# Nanobody mutations against a DUF3870 domain-containing protein from Pseudonocardiaceae

Target sequence: MDARKHMIVVGYAKVPAQSTTHATREFFSISLLVEPPDSRVLAVDSTAATAMAREWLSSLLVGADLTADDAPYLAAVDRNYVGTAAGSIKQAIRDAWRRFPAG

Starting nanobody, numbered sequentially along the chain: QVQLVESGGGLVQAGGSLRLSCAASRSDVLVIDMGWYRQAPGKQRELVADIFHNGDADYADSVKGRFTIARDNAKNTAYLQMNSLKPEDTAVYYCNAHIELLGIEELWGQGTQVTVSS

Predicted structure:
């Protein structure tokens, strides 16, 4: 990783509220590493709670083209991620794609 | 070193309207969400509304249909349009935001009094 060459694109999602009405808002995030002008994801990190979930997200998203449609990755989450965080994962993926600067 | 600048409160008759504004003092940082909490005397602070930077908004049940939250991401500013105000809406309204710097930081405004007379 070289901060002079690499770009990090961060996507955020809200975490569903626990049971508190005044607690600090929690966020889920994914970080996508790219080397412009290439738009392909080189590496992925996230705030997922377990190493297995973080590795799963990396295996899903490494090699993805941020200028192409995110729909295949959202579909893969729906098919292969069984858990309450699936919505947050999809929101974070969509957020990262939207924030990526085209061009 | 980022601050929230609030405006827009005041005294209004029941059934009236007010618009609150909250601006982050820097436009070059990501503000992940912005929103308002309110606190009436003797009560706990409660969420009123918040809005994510993608435009998704959440509202307390007590204000749904009467209040609308919006944001202008270019200015890092949120607006709360409060219509059909009731005396029970009387409270100090605090702007709240989370910003991304070297991590996620939470910010609070100093508070804005809203008073709704019957």
């Amino acid at each position: 990783m070289d901060a002079r060459k690499h770009m990090i694109v961060v996507g955020y999602a809200k975490v569903p509220a626990q049971s508190t009405t005044h607690a600090t808002r929690e966020f889920f995030s994914i970080s996508l590493l790219v080397e412009p002008p290439d738009s392909r994801v080189l590496a992925v990190d996230s705030t997922a709670a377990t190493a297995m979930a973080r590795e799963w997200l990396s295996s899903l998203l490494v090699g993805a083209d941020l200028t192409a449609d995110d729909a295949p990755y959202l579909a893969a989450v729906d098919r292969n991620y069984v858990g309450t965080a699936a919505g947050s994962i999809k929101q974070a993926i969509r957020d990262a794609w939207r924030r990526f600067p085209a061009g | 070193q980022v601050q929230l600048v609030e405006s827009g409160g005041g005294l209004v008759q029941a059934g009236g309207s007010l618009r609150l504004s909250c601006a982050a003092s820097r436009s070059d940082v990501l503000v992940i969400d912005m929103g308002w909490y309110r606190q009436a005397p003797g009560k706990q602070r409660e969420l009123v509304a918040d809005i994510f930077h993608n435009g998704d908004a959440d509202y307390a049940d007590s204000v749904k249909g009467r209040f609308t939250i919006a944001r202008d991401n270019a200015k890092n500013t949120a607006y709360l349009q409060m219509n059909s105000l009731k005396p029970e809406d009387t409270a100090v309204y605090y702007c709240n935001a989370h910003i991304e710097l070297l991590g996620i930081e939470e910010l609070w405004g100093q508070g804005t009094q809203v008073t709704v007379s019957s």

All structures and binding effects here were predicted computationally, and none was measured.

## Design 1: H98→Y

The H98→Y variant was predicted to engage the target more strongly than the starting nanobody, which could not be placed reliably. The new CDR3 tyrosine packed against target R25 and F27 and hydrogen-bonded to the R25 backbone. A ring tipped with a hydroxyl probably suited this mix of nonpolar surface and exposed backbone. This design became the template, the best so far and the base for further mutations.

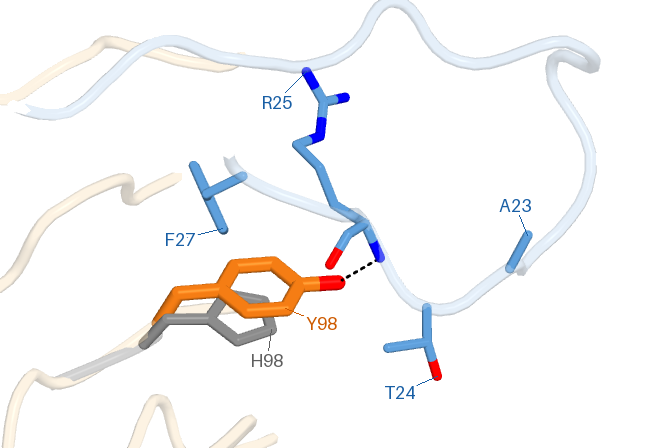
H98→Y, with the old side chain in gray, the new one in orange, and target A23, T24, R25 and F27 in blue. These views use one predicted model apiece and draw its polar contacts as dashes; some don't hold up in repeat predictions, and the text doesn't count them.

## Design 2: D50→G/E106→T

With D50→G/E106→T, predicted binding suffered badly. In the template, CDR2 D50 formed salt bridges with target K14 and R25, and CDR3 E106 hydrogen-bonded to target T24. The variant had no dependable pose. Losing the salt bridges was a plausible cause, though the mutations were not separated.

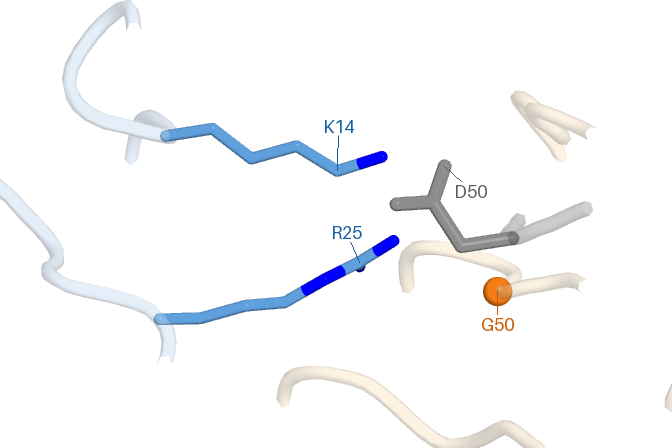
D50→G beside target K14 and R25.

## Design 3: D58→F/E100→D

Relative to the template, D58→F/E100→D was expected to bind worse. CDR2 position 58 lost its salt bridge to target K14, and the phenylalanine found no lasting partner. In CDR3, the shorter D100 kept the hydrogen bond to target Y12 but stopped packing against it, as did binder I104.

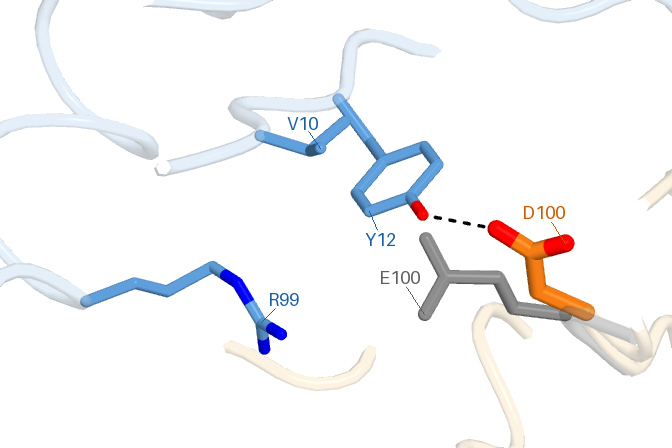
E100→D with target V10, Y12 and R99.

## Design 4: D50→A/D58→K

The computed outcome of D50→A/D58→K was a much less stable complex. Both CDR2 aspartates had paired with target K14, and D50 also with target R25. No reliable pose emerged, but removing both acids and adding a positive charge presumably clashed with this basic patch.

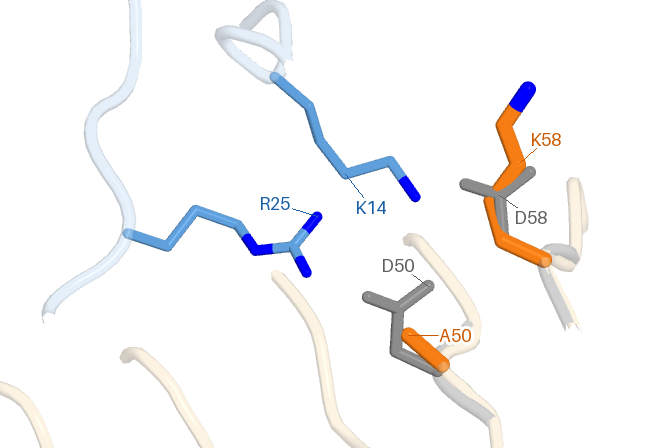
D50→A/D58→K laid onto the template's pose, near target K14 and R25.

## Design 5: E106→Q

Once E106→Q was introduced, the modelled interaction persisted essentially unaltered. The residue traded a hydrogen bond to target T24 for one to the backbone of target A23, suggesting that this loop did not need a charged partner. The template kept E106.

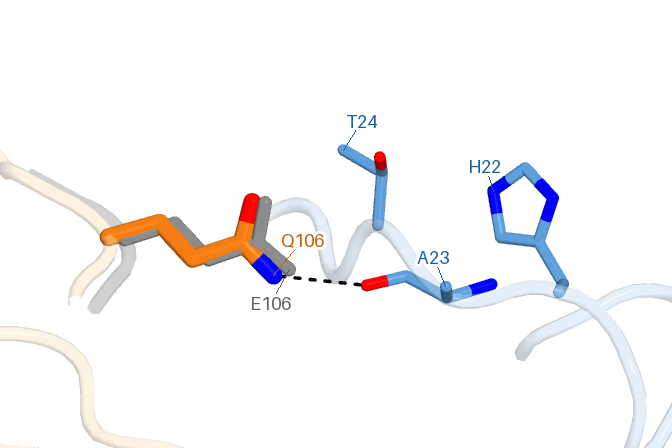
E106→Q alongside target H22, A23 and T24.

## Design 6: F52→R/Y98→F

Introducing F52→R/Y98→F severely impaired predicted binding. CDR2 F52 had rested against target Y12, A13, K14 and F27, and the variant could not be placed with confidence. Arginine may have been repelled by target K14, while binder F98 lacked the hydroxyl for bonding to the target R25 backbone. Either could have contributed.

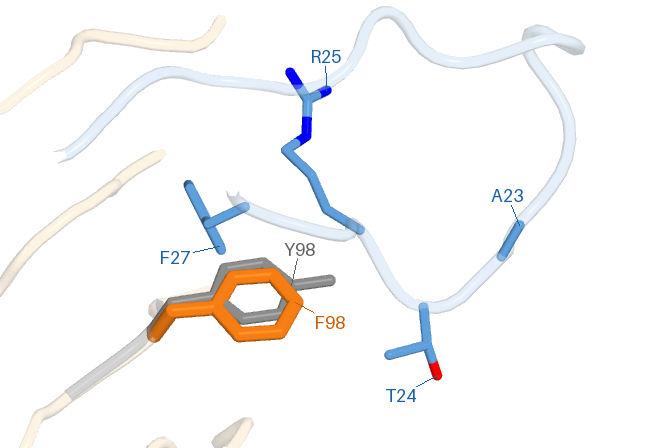
Y98→F laid onto the template's pose, with target A23, T24, R25 and F27.

## Design 7: I32→L/F52→W

The I32→L/F52→W variant was predicted to engage the target less strongly than the template. CDR1 I32 and CDR2 F52 had both contacted target Y12 and F27. Different branching and a larger ring may have fitted that shared surface poorly, but there was no trustworthy pose to check.

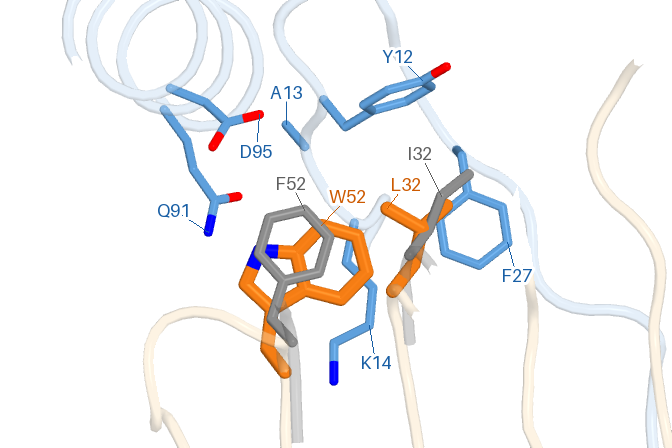
I32→L/F52→W with target Y12, A13, K14, F27, Q91 and D95.

## Design 8: L30→Y/D33→L

With L30→Y/D33→L, both in CDR1, predicted binding improved greatly. Y30 kept leucine's contact with target Y12 and also reached the target's helix, packing against R99 and hydrogen-bonding to D95. L33 gave up a salt bridge to target K14, kept contact with target F27 and added R25. Leucine plausibly suited that ring and the arginine's hydrocarbon stem better than an acid did.

Nearby, binder F52 shifted from target F27 toward Q91 and D95, and binder H53 let go of target D95 and R99. The pair joined Y98 in the new template.

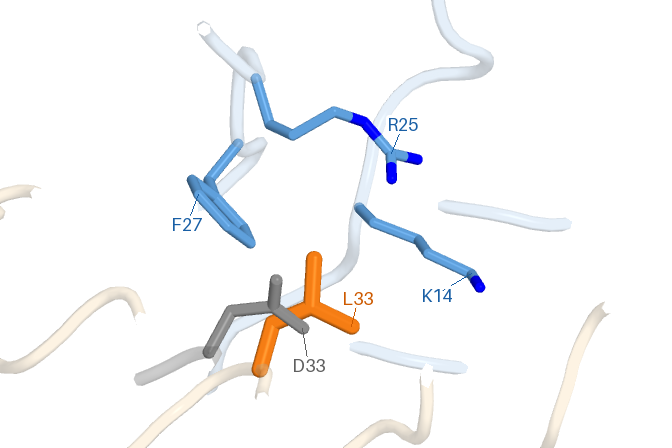
D33→L among target K14, R25 and F27.

## Design 9: F52→W/D58→E

Relative to the new template, F52→W/D58→E was expected to bind worse. E58 preserved the salt bridge to target K14. W52 picked up target K14 and F27 but lost Y12 and D95, making the bulkier ring the likelier, though unproven, cause.

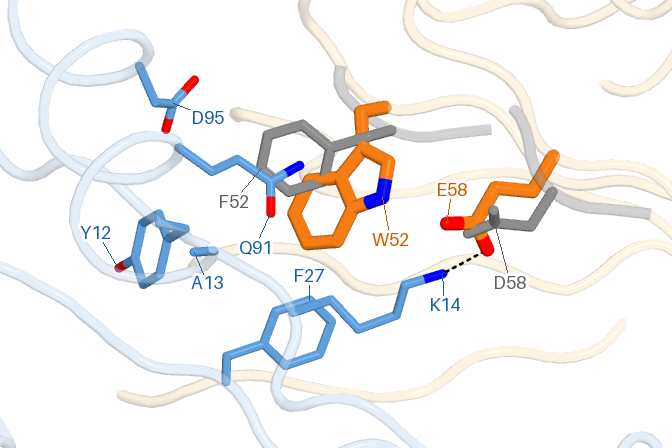
F52→W/D58→E with target Y12, A13, K14, F27, Q91 and D95.

## Design 10: I104→P

The computed outcome of I104→P was a complex of about the same stability. Proline covered target Y12 and F27 as isoleucine had, so either compact nonpolar residue appeared adequate at this CDR3 position. The template kept I104.

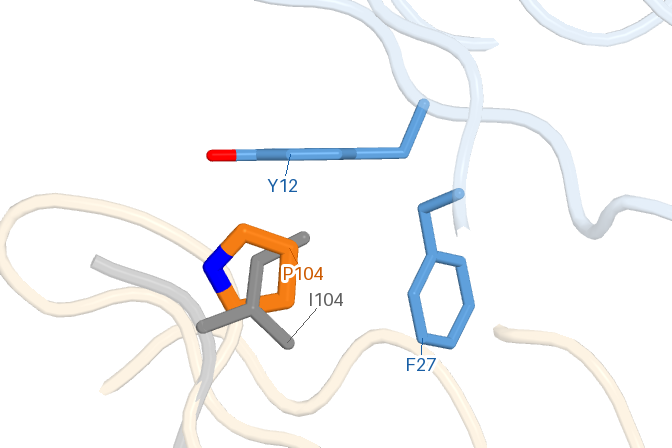
I104→P next to target Y12 and F27.

## Design 11: Y30→L/L102→S

Once Y30→L/L102→S was introduced, the modelled interaction weakened. L30 retained target Y12 but lost D95 and R99. Binder H53 regained its hydrogen bond to target D95, and binder F52 moved back from target D95 to F27. CDR3 position 102 had no persistent contact before or after, so losing the tyrosine probably mattered more.

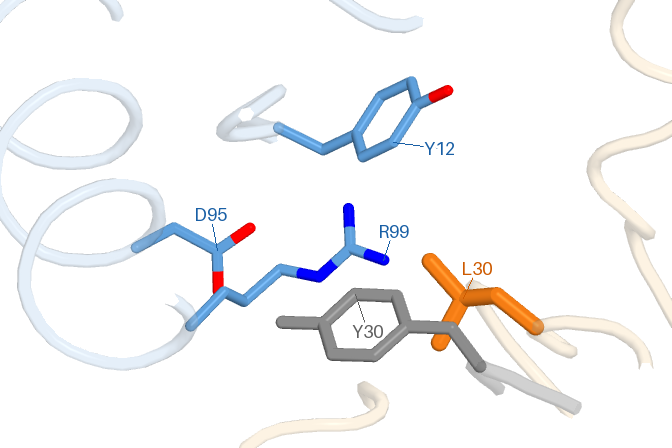
Y30→L with target Y12, D95 and R99.

## Design 12: F52→R/E106→D

Introducing F52→R/E106→D sharply impaired predicted binding. R52 hydrogen-bonded to and lay against target Q91, but abandoned Y12, A13 and D95. Binder position 106 only grazed target T24 with either acid, which pointed toward arginine's lost packing as the main cost.

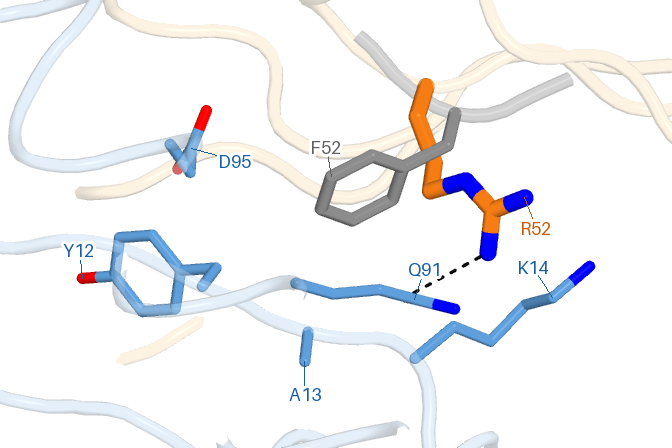
F52→R with target Y12, A13, K14, Q91 and D95.

## Design 13: D50→E

The D50→E variant was predicted to engage the target about as strongly as the template. Glutamate maintained the salt bridges to target K14 and R25, suggesting that charge mattered more here than exact length. The template kept D50.

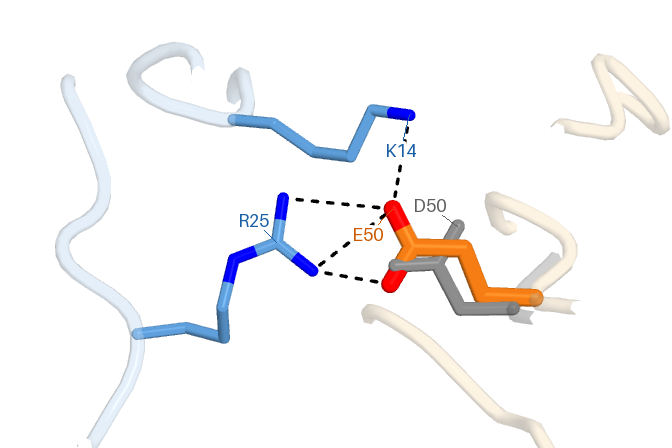
D50→E beside target K14 and R25.

## Design 14: L33→I/F52→I

With L33→I/F52→I, predicted binding suffered. I33 still touched target R25 and F27, whereas I52 held only target Q91, losing Y12, A13 and D95. A new salt bridge between binder D56 and target R94 apparently did not make up the difference.

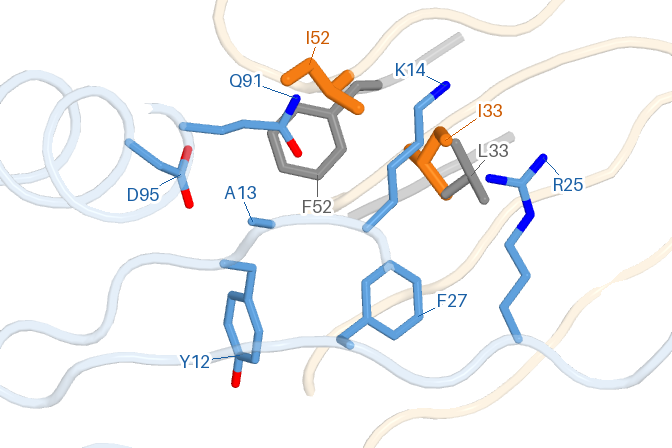
L33→I/F52→I with target Y12, A13, K14, R25, F27, Q91 and D95.

## Design 15: Y98→M

Relative to the template, Y98→M was expected to bind worse. Methionine still lay against target R25 and F27 but lost the hydrogen bond to the R25 backbone. Although framework Y37 gained a hydrogen bond to that arginine, a flexible nonpolar chain seemed an incomplete substitute for tyrosine's ring and hydroxyl.

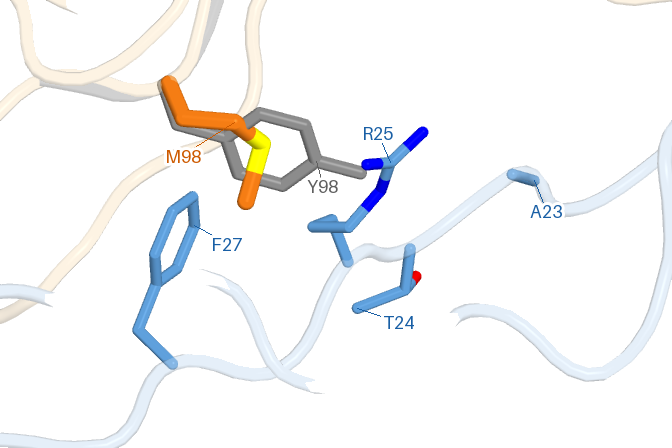
Y98→M with target A23, T24, R25 and F27.

## Design 16: F52→M/I104→F

The computed outcome of F52→M/I104→F was a less stable complex. M52 exchanged target D95 for K14 while keeping Y12, A13 and Q91. F104 retained target F27 but lost Y12. Either change in packing could have been responsible, and binder D56 again paired with target R94 without rescuing the design.

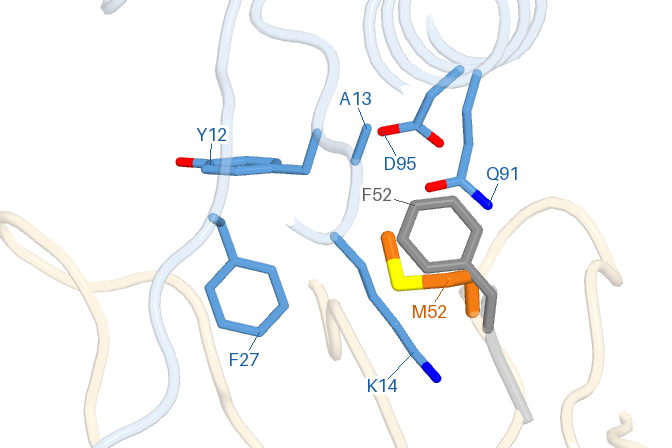
F52→M with target Y12, A13, K14, F27, Q91 and D95.

## Design 17: L33→F/D50→E

Once L33→F/D50→E was introduced, the modelled interaction weakened drastically. E50 kept its salt bridges, while F33 stayed on target F27 and moved from R25 to K14. Since D50→E alone had been neutral, phenylalanine was the likely problem, perhaps too bulky by itself or in combination with the longer acid.

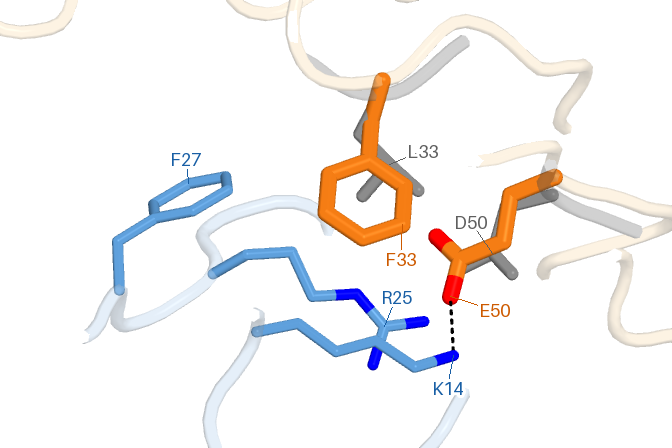
L33→F/D50→E with target K14, R25 and F27.

## Design 18: F52→Y

Introducing F52→Y impaired predicted binding. Tyrosine preserved the packing against target Y12, A13, Q91 and D95 and even added a hydrogen bond to the Y12 backbone. The contacts did not explain the decline.

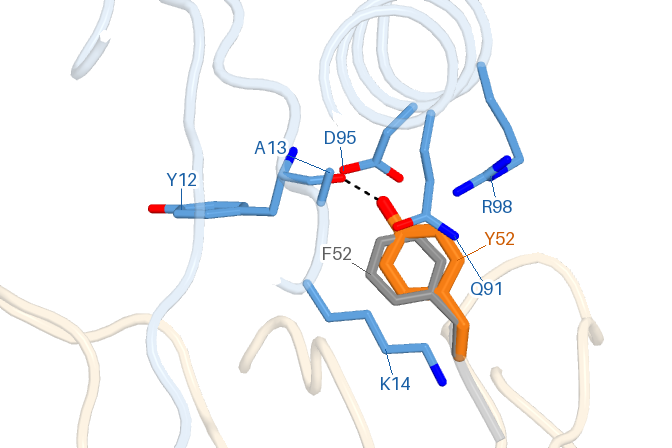
F52→Y with target Y12, A13, K14, Q91, D95 and R98.

## Design 19: F52→Q/N54→S

The F52→Q/N54→S variant was predicted to engage the target more strongly than the template. Q52 left phenylalanine's partners to lie against target K14 and hydrogen-bond to its backbone. Also in CDR2, N54 had only brushed target Q91, R94 and R98, and S54 just skimmed Q91 and R98. Binder Y30 gained packing against target D95, and binder D56 a hydrogen bond to target Q91.

The backbone bond and these adjustments may have outweighed the lost ring, but neither mutation was tested alone. Both were kept.

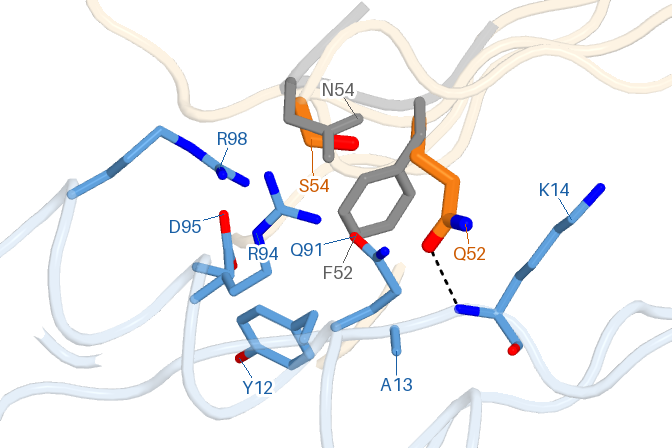
F52→Q/N54→S with target Y12, A13, K14, Q91, R94, D95 and R98.

## The resulting nanobody: L30→Y/D33→L/F52→Q/N54→S/H98→Y

Design 19 was the best overall: QVQLVESGGGLVQAGGSLRLSCAASRSDVYVILMGWYRQAPGKQRELVADIQHSGDADYADSVKGRFTIARDNAKNTAYLQMNSLKPEDTAVYYCNAYIELLGIEELWGQGTQVTVSS

It was predicted to bind far better than the starting nanobody, with moderate confidence in the modelled interface.

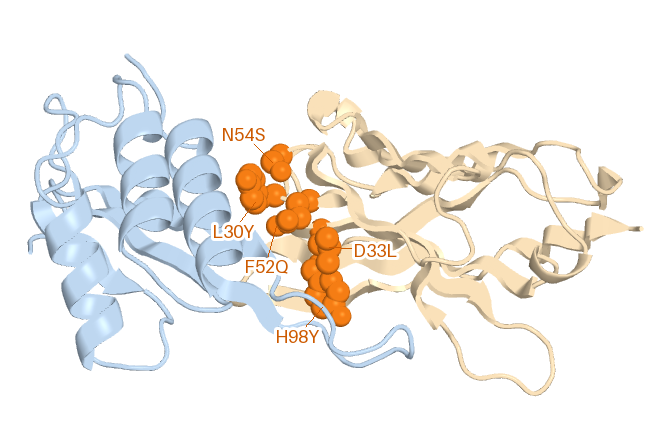
The whole final complex, with the target in pale blue, the binder in pale orange and side chains that differ from the start as orange spheres.

## What the predictions favored

Around target K14 and R25, the predictions favored acids at binder positions 50 and 58, with aspartate or glutamate serving equally at 50. On target Y12 and F27, they favored moderately sized nonpolar side chains: binder I32, L33, and isoleucine or proline at 104.

Tyrosines at binder positions 30 and 98 combined packing with hydrogen bonds, to target D95 and the R25 backbone respectively. Binder E100 held target Y12 and, in the final model, paired with R99. At binder position 52, glutamine accompanied by S54 did best, followed by phenylalanine. Position 106 accepted glutamate or glutamine. Framework Y37, Q44, R45, L47 and W108 met the target's T20–H22 loop segment, but were never varied.

The predictions argued against removing the acids at 50 and 58, replacing either tyrosine, shortening E100, or placing phenylalanine at 33 or 104. Designs with arginine at 52 fared especially poorly, and those with tryptophan, tyrosine, isoleucine or methionine there also lost ground. Of these cautions, only Y98→M and F52→Y rested on single mutations, and the others were inferred from pairs.